A proline wedged between two arginines is the most distinctive residue on this helical face of the target, a YCII-related domain-containing protein from Actinomycetes. Around it lie small alanines, acidic and amide side chains, a valine and a phenylalanine. The binder was a nanobody, and both chains are numbered sequentially, without an antibody numbering scheme.

Target sequence: MPTFAVTYSYSDDTAAGRDQHRPRHVEFLQSQFDGGRLVKSGPFGPDEAPGALLLITGESKADVEALMDQDPFFQNDRVEERSIRQWNIFFGANEK

Starting nanobody: QVQLVESGGGLVQAGGSLRLSCAASGRTEDIYQIGWFRQAPGKERDIVAAINLRDGRIYYADSVKGRFTISRDNAKNTVYLQMNSLKPEDTAVYYCNAVGINYESGYWYTSWGQGTQVTVSS

Every structure and outcome here reflects a computed view of the interface, and none was measured in a laboratory. Each candidate was built on the best design so far, the reference, and compared with it. The first reference was the starting nanobody, which the modelling could not place reliably on the target.

## Candidate 1: Y59F and T110F

Predicted binding of the variant carrying Y59F in CDR2 and T110F in CDR3 fell short of the reference. The first substitution removed a hydroxyl, and the second replaced a small polar side chain with an aromatic ring. Neither design had a trustworthy pose, so there were no contacts to explain the loss.

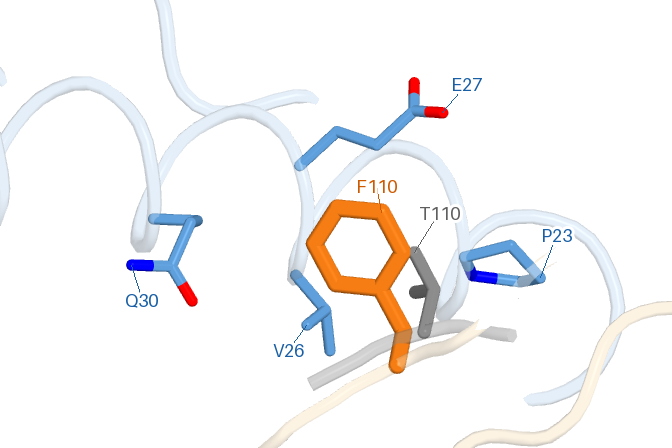
Binder T110F near target P23, V26, E27 and Q30, with the old side chain in gray, the new one in orange and the target's residues in blue. The close-ups each come from a single predicted structure, whose polar contacts are dashed; the text counts only contacts that most of the models share.

## Candidate 2: R54Y and G106L

As a result of R54Y in CDR2 and G106L in CDR3, predicted affinity decreased. The pair gave up a positive charge and a flexible glycine for more hydrophobic surface. The nanobody's position stayed uncertain, and the cost could not be assigned to either substitution.

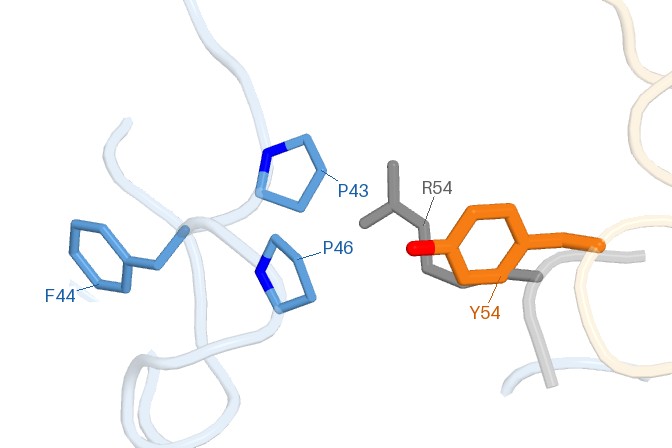
Binder R54Y with target P43, F44 and P46.

## Candidate 3: Y103R

The modelling suggested that Y103R loosened binding relative to the reference. An aromatic ring in CDR3 became a long, positively charged side chain, but with no dependable pose before or after, the structural reason was unclear.

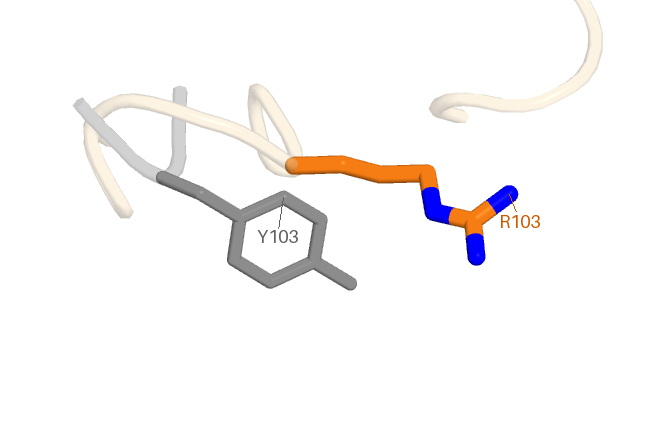
Binder Y103R, with no target residue close enough to be drawn.

## Candidate 4: Y59M and T110V

When Y59M and T110V were introduced, the predicted complex was tighter, and a well-defined pose appeared. Binder M59 lay against target D19, while binder V110 rested on target P23, V26 and E27. Valine has nearly the shape of threonine, with a methyl in place of the hydroxyl, which plausibly suited a patch made of a proline ring, a valine and the aliphatic part of a glutamate. The gain belonged to the pair, and both were carried forward in the new reference.

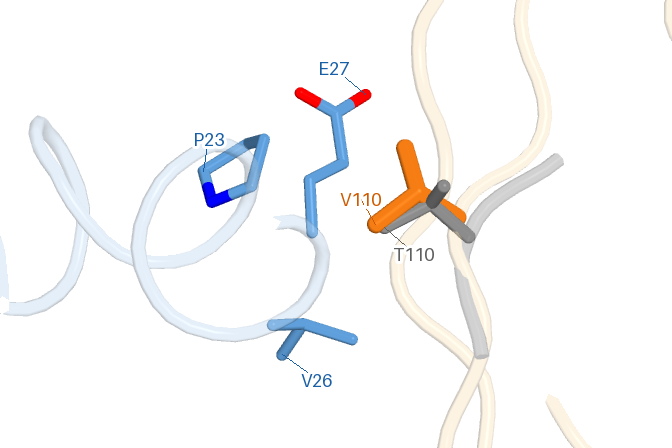
Binder T110V with target P23, V26 and E27.

## Candidate 5: R57S and V110L

In terms of predicted binding, R57S with V110L was a large step backward. In the reference, R57 of CDR2 formed a salt bridge with target D19, lay against target A15 and hydrogen-bonded to its backbone. Serine has neither the charge nor the reach for that role, and leucine may have been too long for the patch that binder V110 occupied. The pose became unreliable, and either substitution could have been responsible.

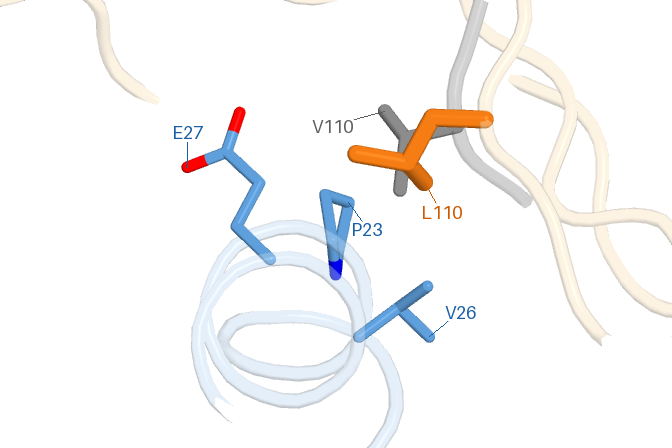
Binder V110L with target P23, V26 and E27.

## Candidate 6: Y32L and R57S

Once Y32L and R57S were introduced, the nanobody became a weaker predicted binder. Y32 in CDR1 had rested against target R22, and an aromatic ring offers arginine a flat face that leucine lacks. Binder R57's hold on target A15 and D19 was removed at the same time. No convincing pose remained, and the two effects could not be separated.

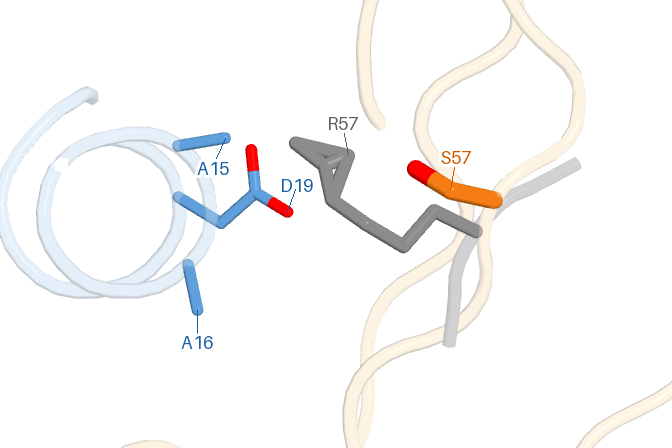
Binder R57S with target A15, A16 and D19.

## Candidate 7: R57D

For the R57D variant, the computed result was a loss in binding relative to the reference. This substitution stood alone, and it was enough to leave the pose unresolved. Aspartate put a short acidic side chain where arginine had paired with target D19 and donated a hydrogen bond to the backbone of target A15. I read this as the loss of an anchor, perhaps compounded by repulsion from D19.

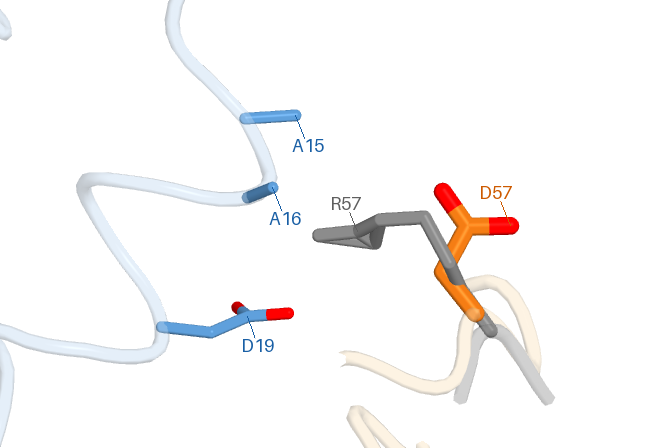
Binder R57D with target A15, A16 and D19.

## Candidate 8: R57K and V110T

With R57K and V110T, predicted affinity dropped sharply, and the nanobody could no longer be placed with confidence. Lysine kept the charge but lacked the broad guanidinium group that had let arginine engage target D19 and the A15 backbone together. Threonine returned a hydroxyl to the contact with target P23, V26 and E27. Both substitutions looked conservative, yet at least one was poorly tolerated.

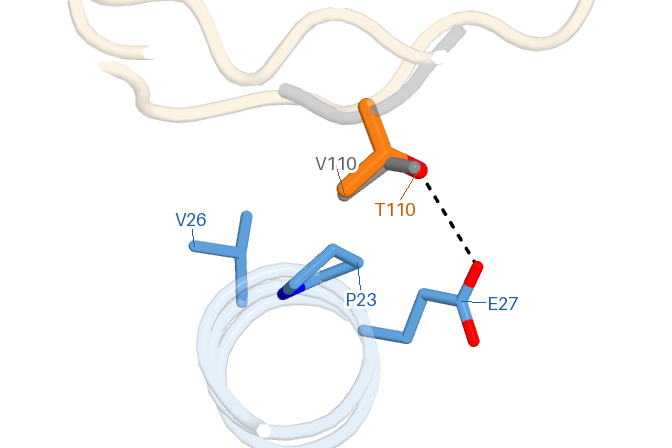
Binder V110T with target P23, V26 and E27.

## Candidate 9: Y107N and W108F

The modelled complex suggested that Y107N and W108F, both in CDR3, tightened binding. Binder Y107 had lain against target F33, which the asparagine only grazed. Binder W108 had met target V26 and P43, and the phenylalanine kept only V26. Smaller side chains may have let the loop sit more comfortably, but the reduced contact did not itself explain the gain. Both substitutions entered the reference.

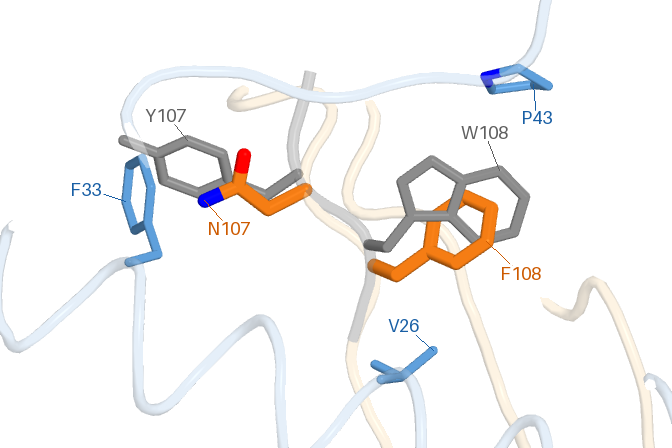
Binder W108F and Y107N with target V26, F33 and P43.

## Candidate 10: V99Q and Y109L

When V99Q and Y109L were introduced into CDR3, the predicted complex was much weaker and lost its defined pose. Binder V99 had sat against target R22 and P23, a snug setting that a longer, polar glutamine probably suited less well. Binder Y109 had only brushed target V26, although its ring could have mattered to the loop's shape. Neither substitution could be blamed alone.

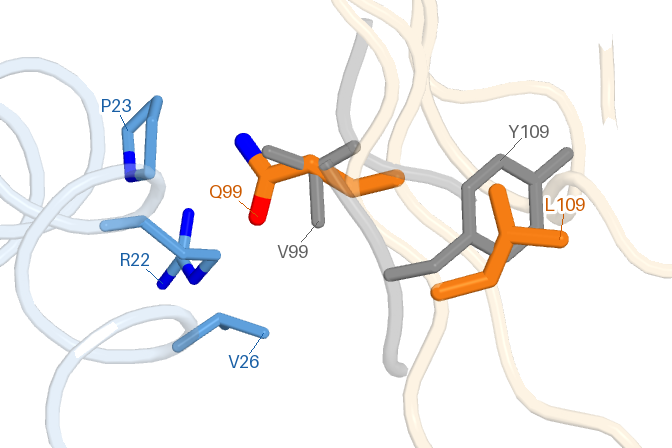
Binder V99Q and Y109L with target R22, P23 and V26.

## Candidate 11: M59Y and V110T

For predicted binding, M59Y with V110T was a major setback. These substitutions restored the starting residues at both positions, and the pose became uncertain again. In this reference, binder M59 touched target A16, and binder V110 still covered target P23, V26 and E27. The changes at 107 and 108 were evidently not enough to hold the interface without that pair.

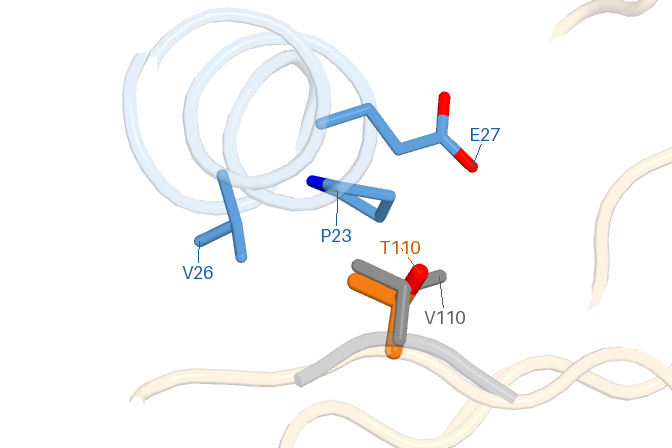
Binder V110T with target P23, V26 and E27, the variant laid onto the earlier design's pose.

## Candidate 12: Y109F

Once Y109F was introduced, the nanobody was predicted to be a far weaker binder. Only a hydroxyl was removed. Both rings made marginal contact with target V26, and binder V99 even gained a contact with that residue, so the interface did not account for the loss. The hydroxyl may have supported the nanobody's own loop conformation, though that is conjecture.

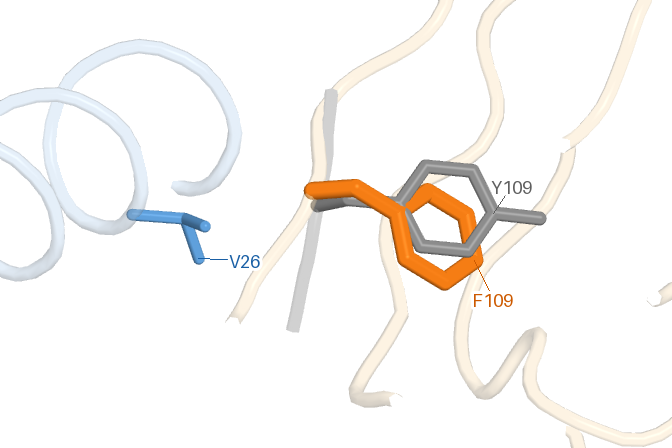
Binder Y109F with target V26.

## Candidate 13: V110A

The V110A variant showed a loss in predicted binding against the reference. Alanine kept the contact with target E27 but no longer reached P23 or V26. Elsewhere, binder W112 came against target E27, binder Q33 lost its packing with target R22, and binder R57 moved away from the like charge of R22. This single substitution suggested that valine's branched methyl groups were useful for filling the nonpolar patch.

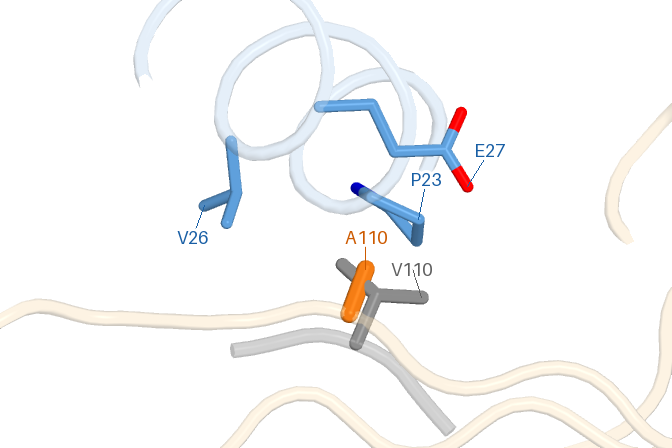
Binder V110A with target P23, V26 and E27.

## Candidate 14: Y32P and N107S

As a result of Y32P and N107S, computed affinity fell steeply, and no reliable pose was found. Proline removed the binder ring that had rested on target R22 and also constrained the CDR1 backbone. Binder N107 had made only glancing contact with target F33. That made position 32 the likelier cause, although the pairing left it unproven.

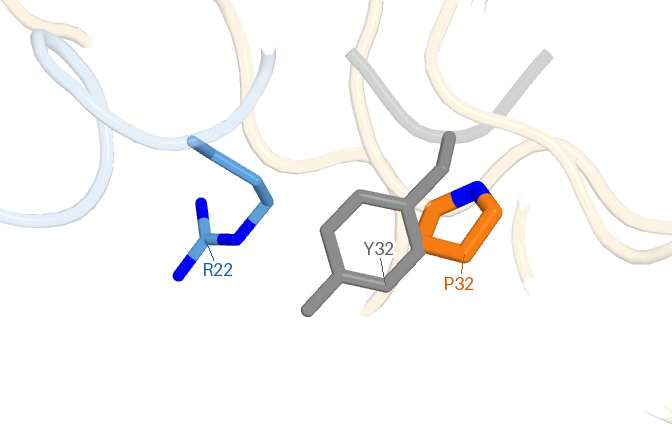
Binder Y32P with target R22.

## Candidate 15: N97V and G100A

The modelling indicated that N97V and G100A, both in CDR3, strengthened binding. Binder position 97 met target P23 before and after, but valine offered the proline ring a nonpolar partner in place of an amide. Position 100 had no consistent target contact in either form, so any benefit from alanine was probably indirect, perhaps a stiffer loop. Binder N52 also gained a hydrogen bond to target D19, and binder W112 came against target E27. The pair was kept in the new reference.

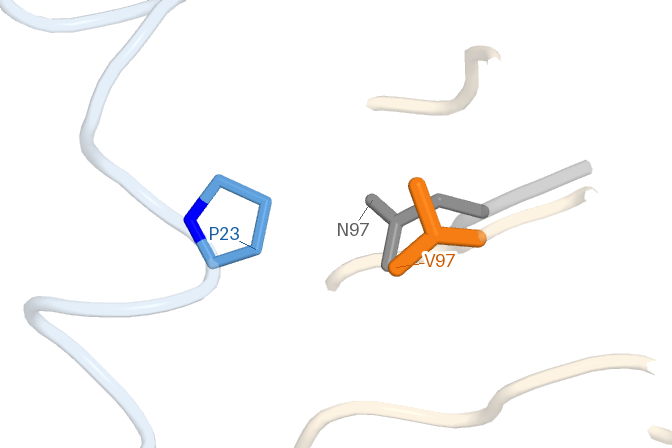
Binder N97V with target P23.

## Candidate 16: M59Y and F108W

When M59Y and F108W were introduced, the predicted complex was about as tight as before. Binder M59 had by now settled against target Q20. Tyrosine kept that contact, added a hydrogen bond to Q20 and reached target A16, while binder N52 lost its hydrogen bond to target D19. Either ring at binder position 108 met target V26.

The reference stayed unchanged. Since tyrosine at 59 was tolerated in this setting, V110T became the stronger suspect for the loss in candidate 11.

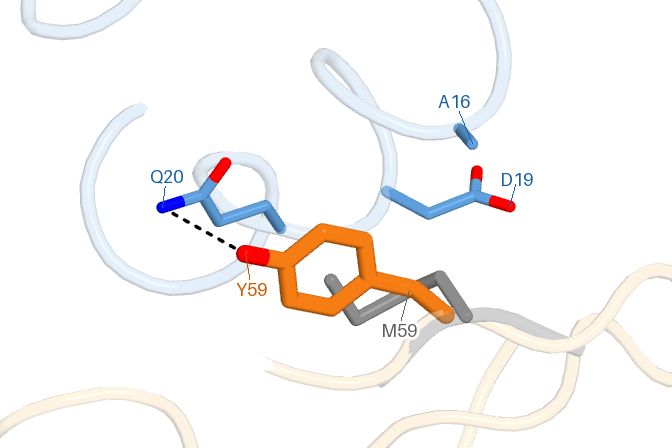
Binder M59Y with target A16, D19 and Q20.

## Candidate 17: D55E

In terms of predicted binding, D55E in CDR2 was an improvement. It lengthened the side chain by one methylene and kept the charge, and neither residue made a lasting contact with the target. Nearby, binder N52 gained packing against target D19, while binder W112 lost its packing against target E27. A small adjustment of CDR2 is a possible reason, but the contacts gave no clear explanation. E55 was carried into the reference.

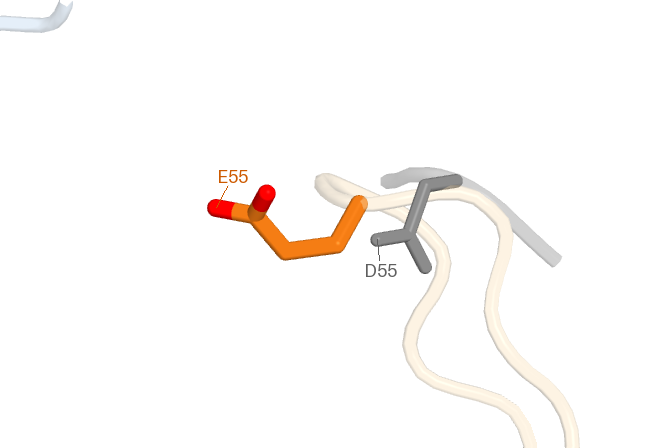
Binder D55E, with no target residue close enough to be drawn.

## Candidate 18: E104D and S105T

Once E104D and S105T were introduced, the nanobody was predicted to bind about as well as the reference. Neither CDR3 position engaged the target consistently, before or after, which fitted the small effect of these conservative substitutions. They were not carried forward.

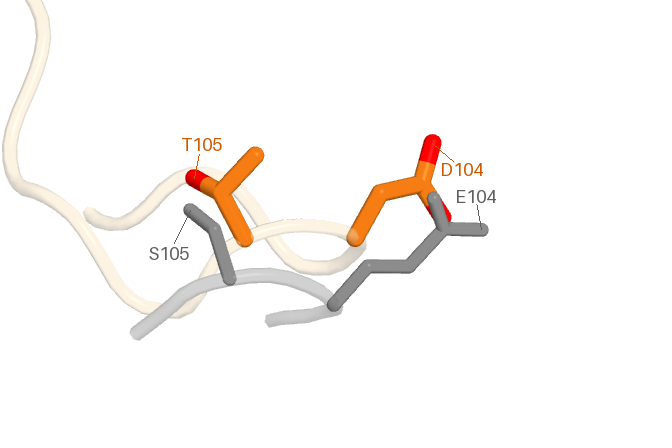
Binder E104D and S105T, with no target residue close enough to be drawn.

## The final design

The best design overall was candidate 17, which carried D55E, Y59M, N97V, G100A, Y107N, W108F and T110V. It was predicted to bind far better than the starting nanobody, and its interface was modelled with confidence.

Final nanobody: QVQLVESGGGLVQAGGSLRLSCAASGRTEDIYQIGWFRQAPGKERDIVAAINLREGRIMYADSVKGRFTISRDNAKNTVYLQMNSLKPEDTAVYYCVAVAINYESGNFYVSWGQGTQVTVSS

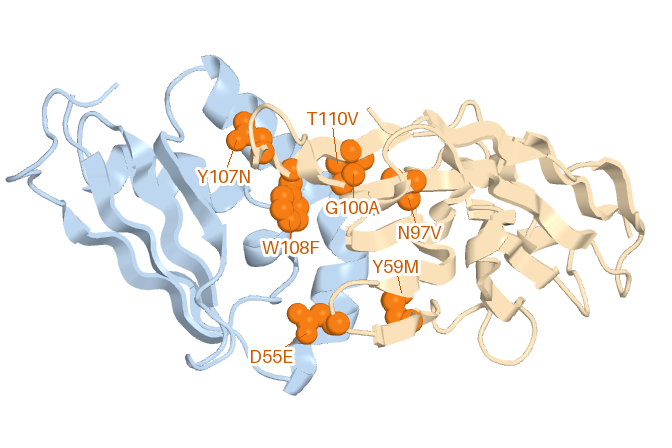
The whole final complex, with the target in pale blue, the binder in pale orange and the side chains that differ from the start as orange spheres.

## What the predictions favor

The predictions favored compact, nonpolar side chains around target P23 and V26. Binder V97, V99, V110 and framework F37 gathered around the proline, and V110 and F108 covered V26. Position 110 gave the clearest preference: alanine was predicted to bind less well than valine, and threonine, leucine and phenylalanine each appeared in losing pairs. Position 108 accommodated either phenylalanine or tryptophan.

Around target D19, the models favored a positive charge and hydrogen-bond donors. Binder R57 supplied the salt bridge, despite lying near the like charge of target R22, and every candidate that replaced it lost its pose. Binder N52 hydrogen-bonded to D19, while binder Q33 bonded to the D19 backbone and to R22, against which binder Y32 also rested. Target Q20 met framework I47 and position 59, where methionine or tyrosine could serve, and framework W112 hydrogen-bonded to target E27.

The predictions argued against an acid at binder position 57, against shrinking V110 and, less directly, against polar side chains facing target P23 or the loss of the ring at binder position 32. They also favored keeping tyrosine at 109 and glutamate at 55, both of which mattered despite making little or no contact with the target.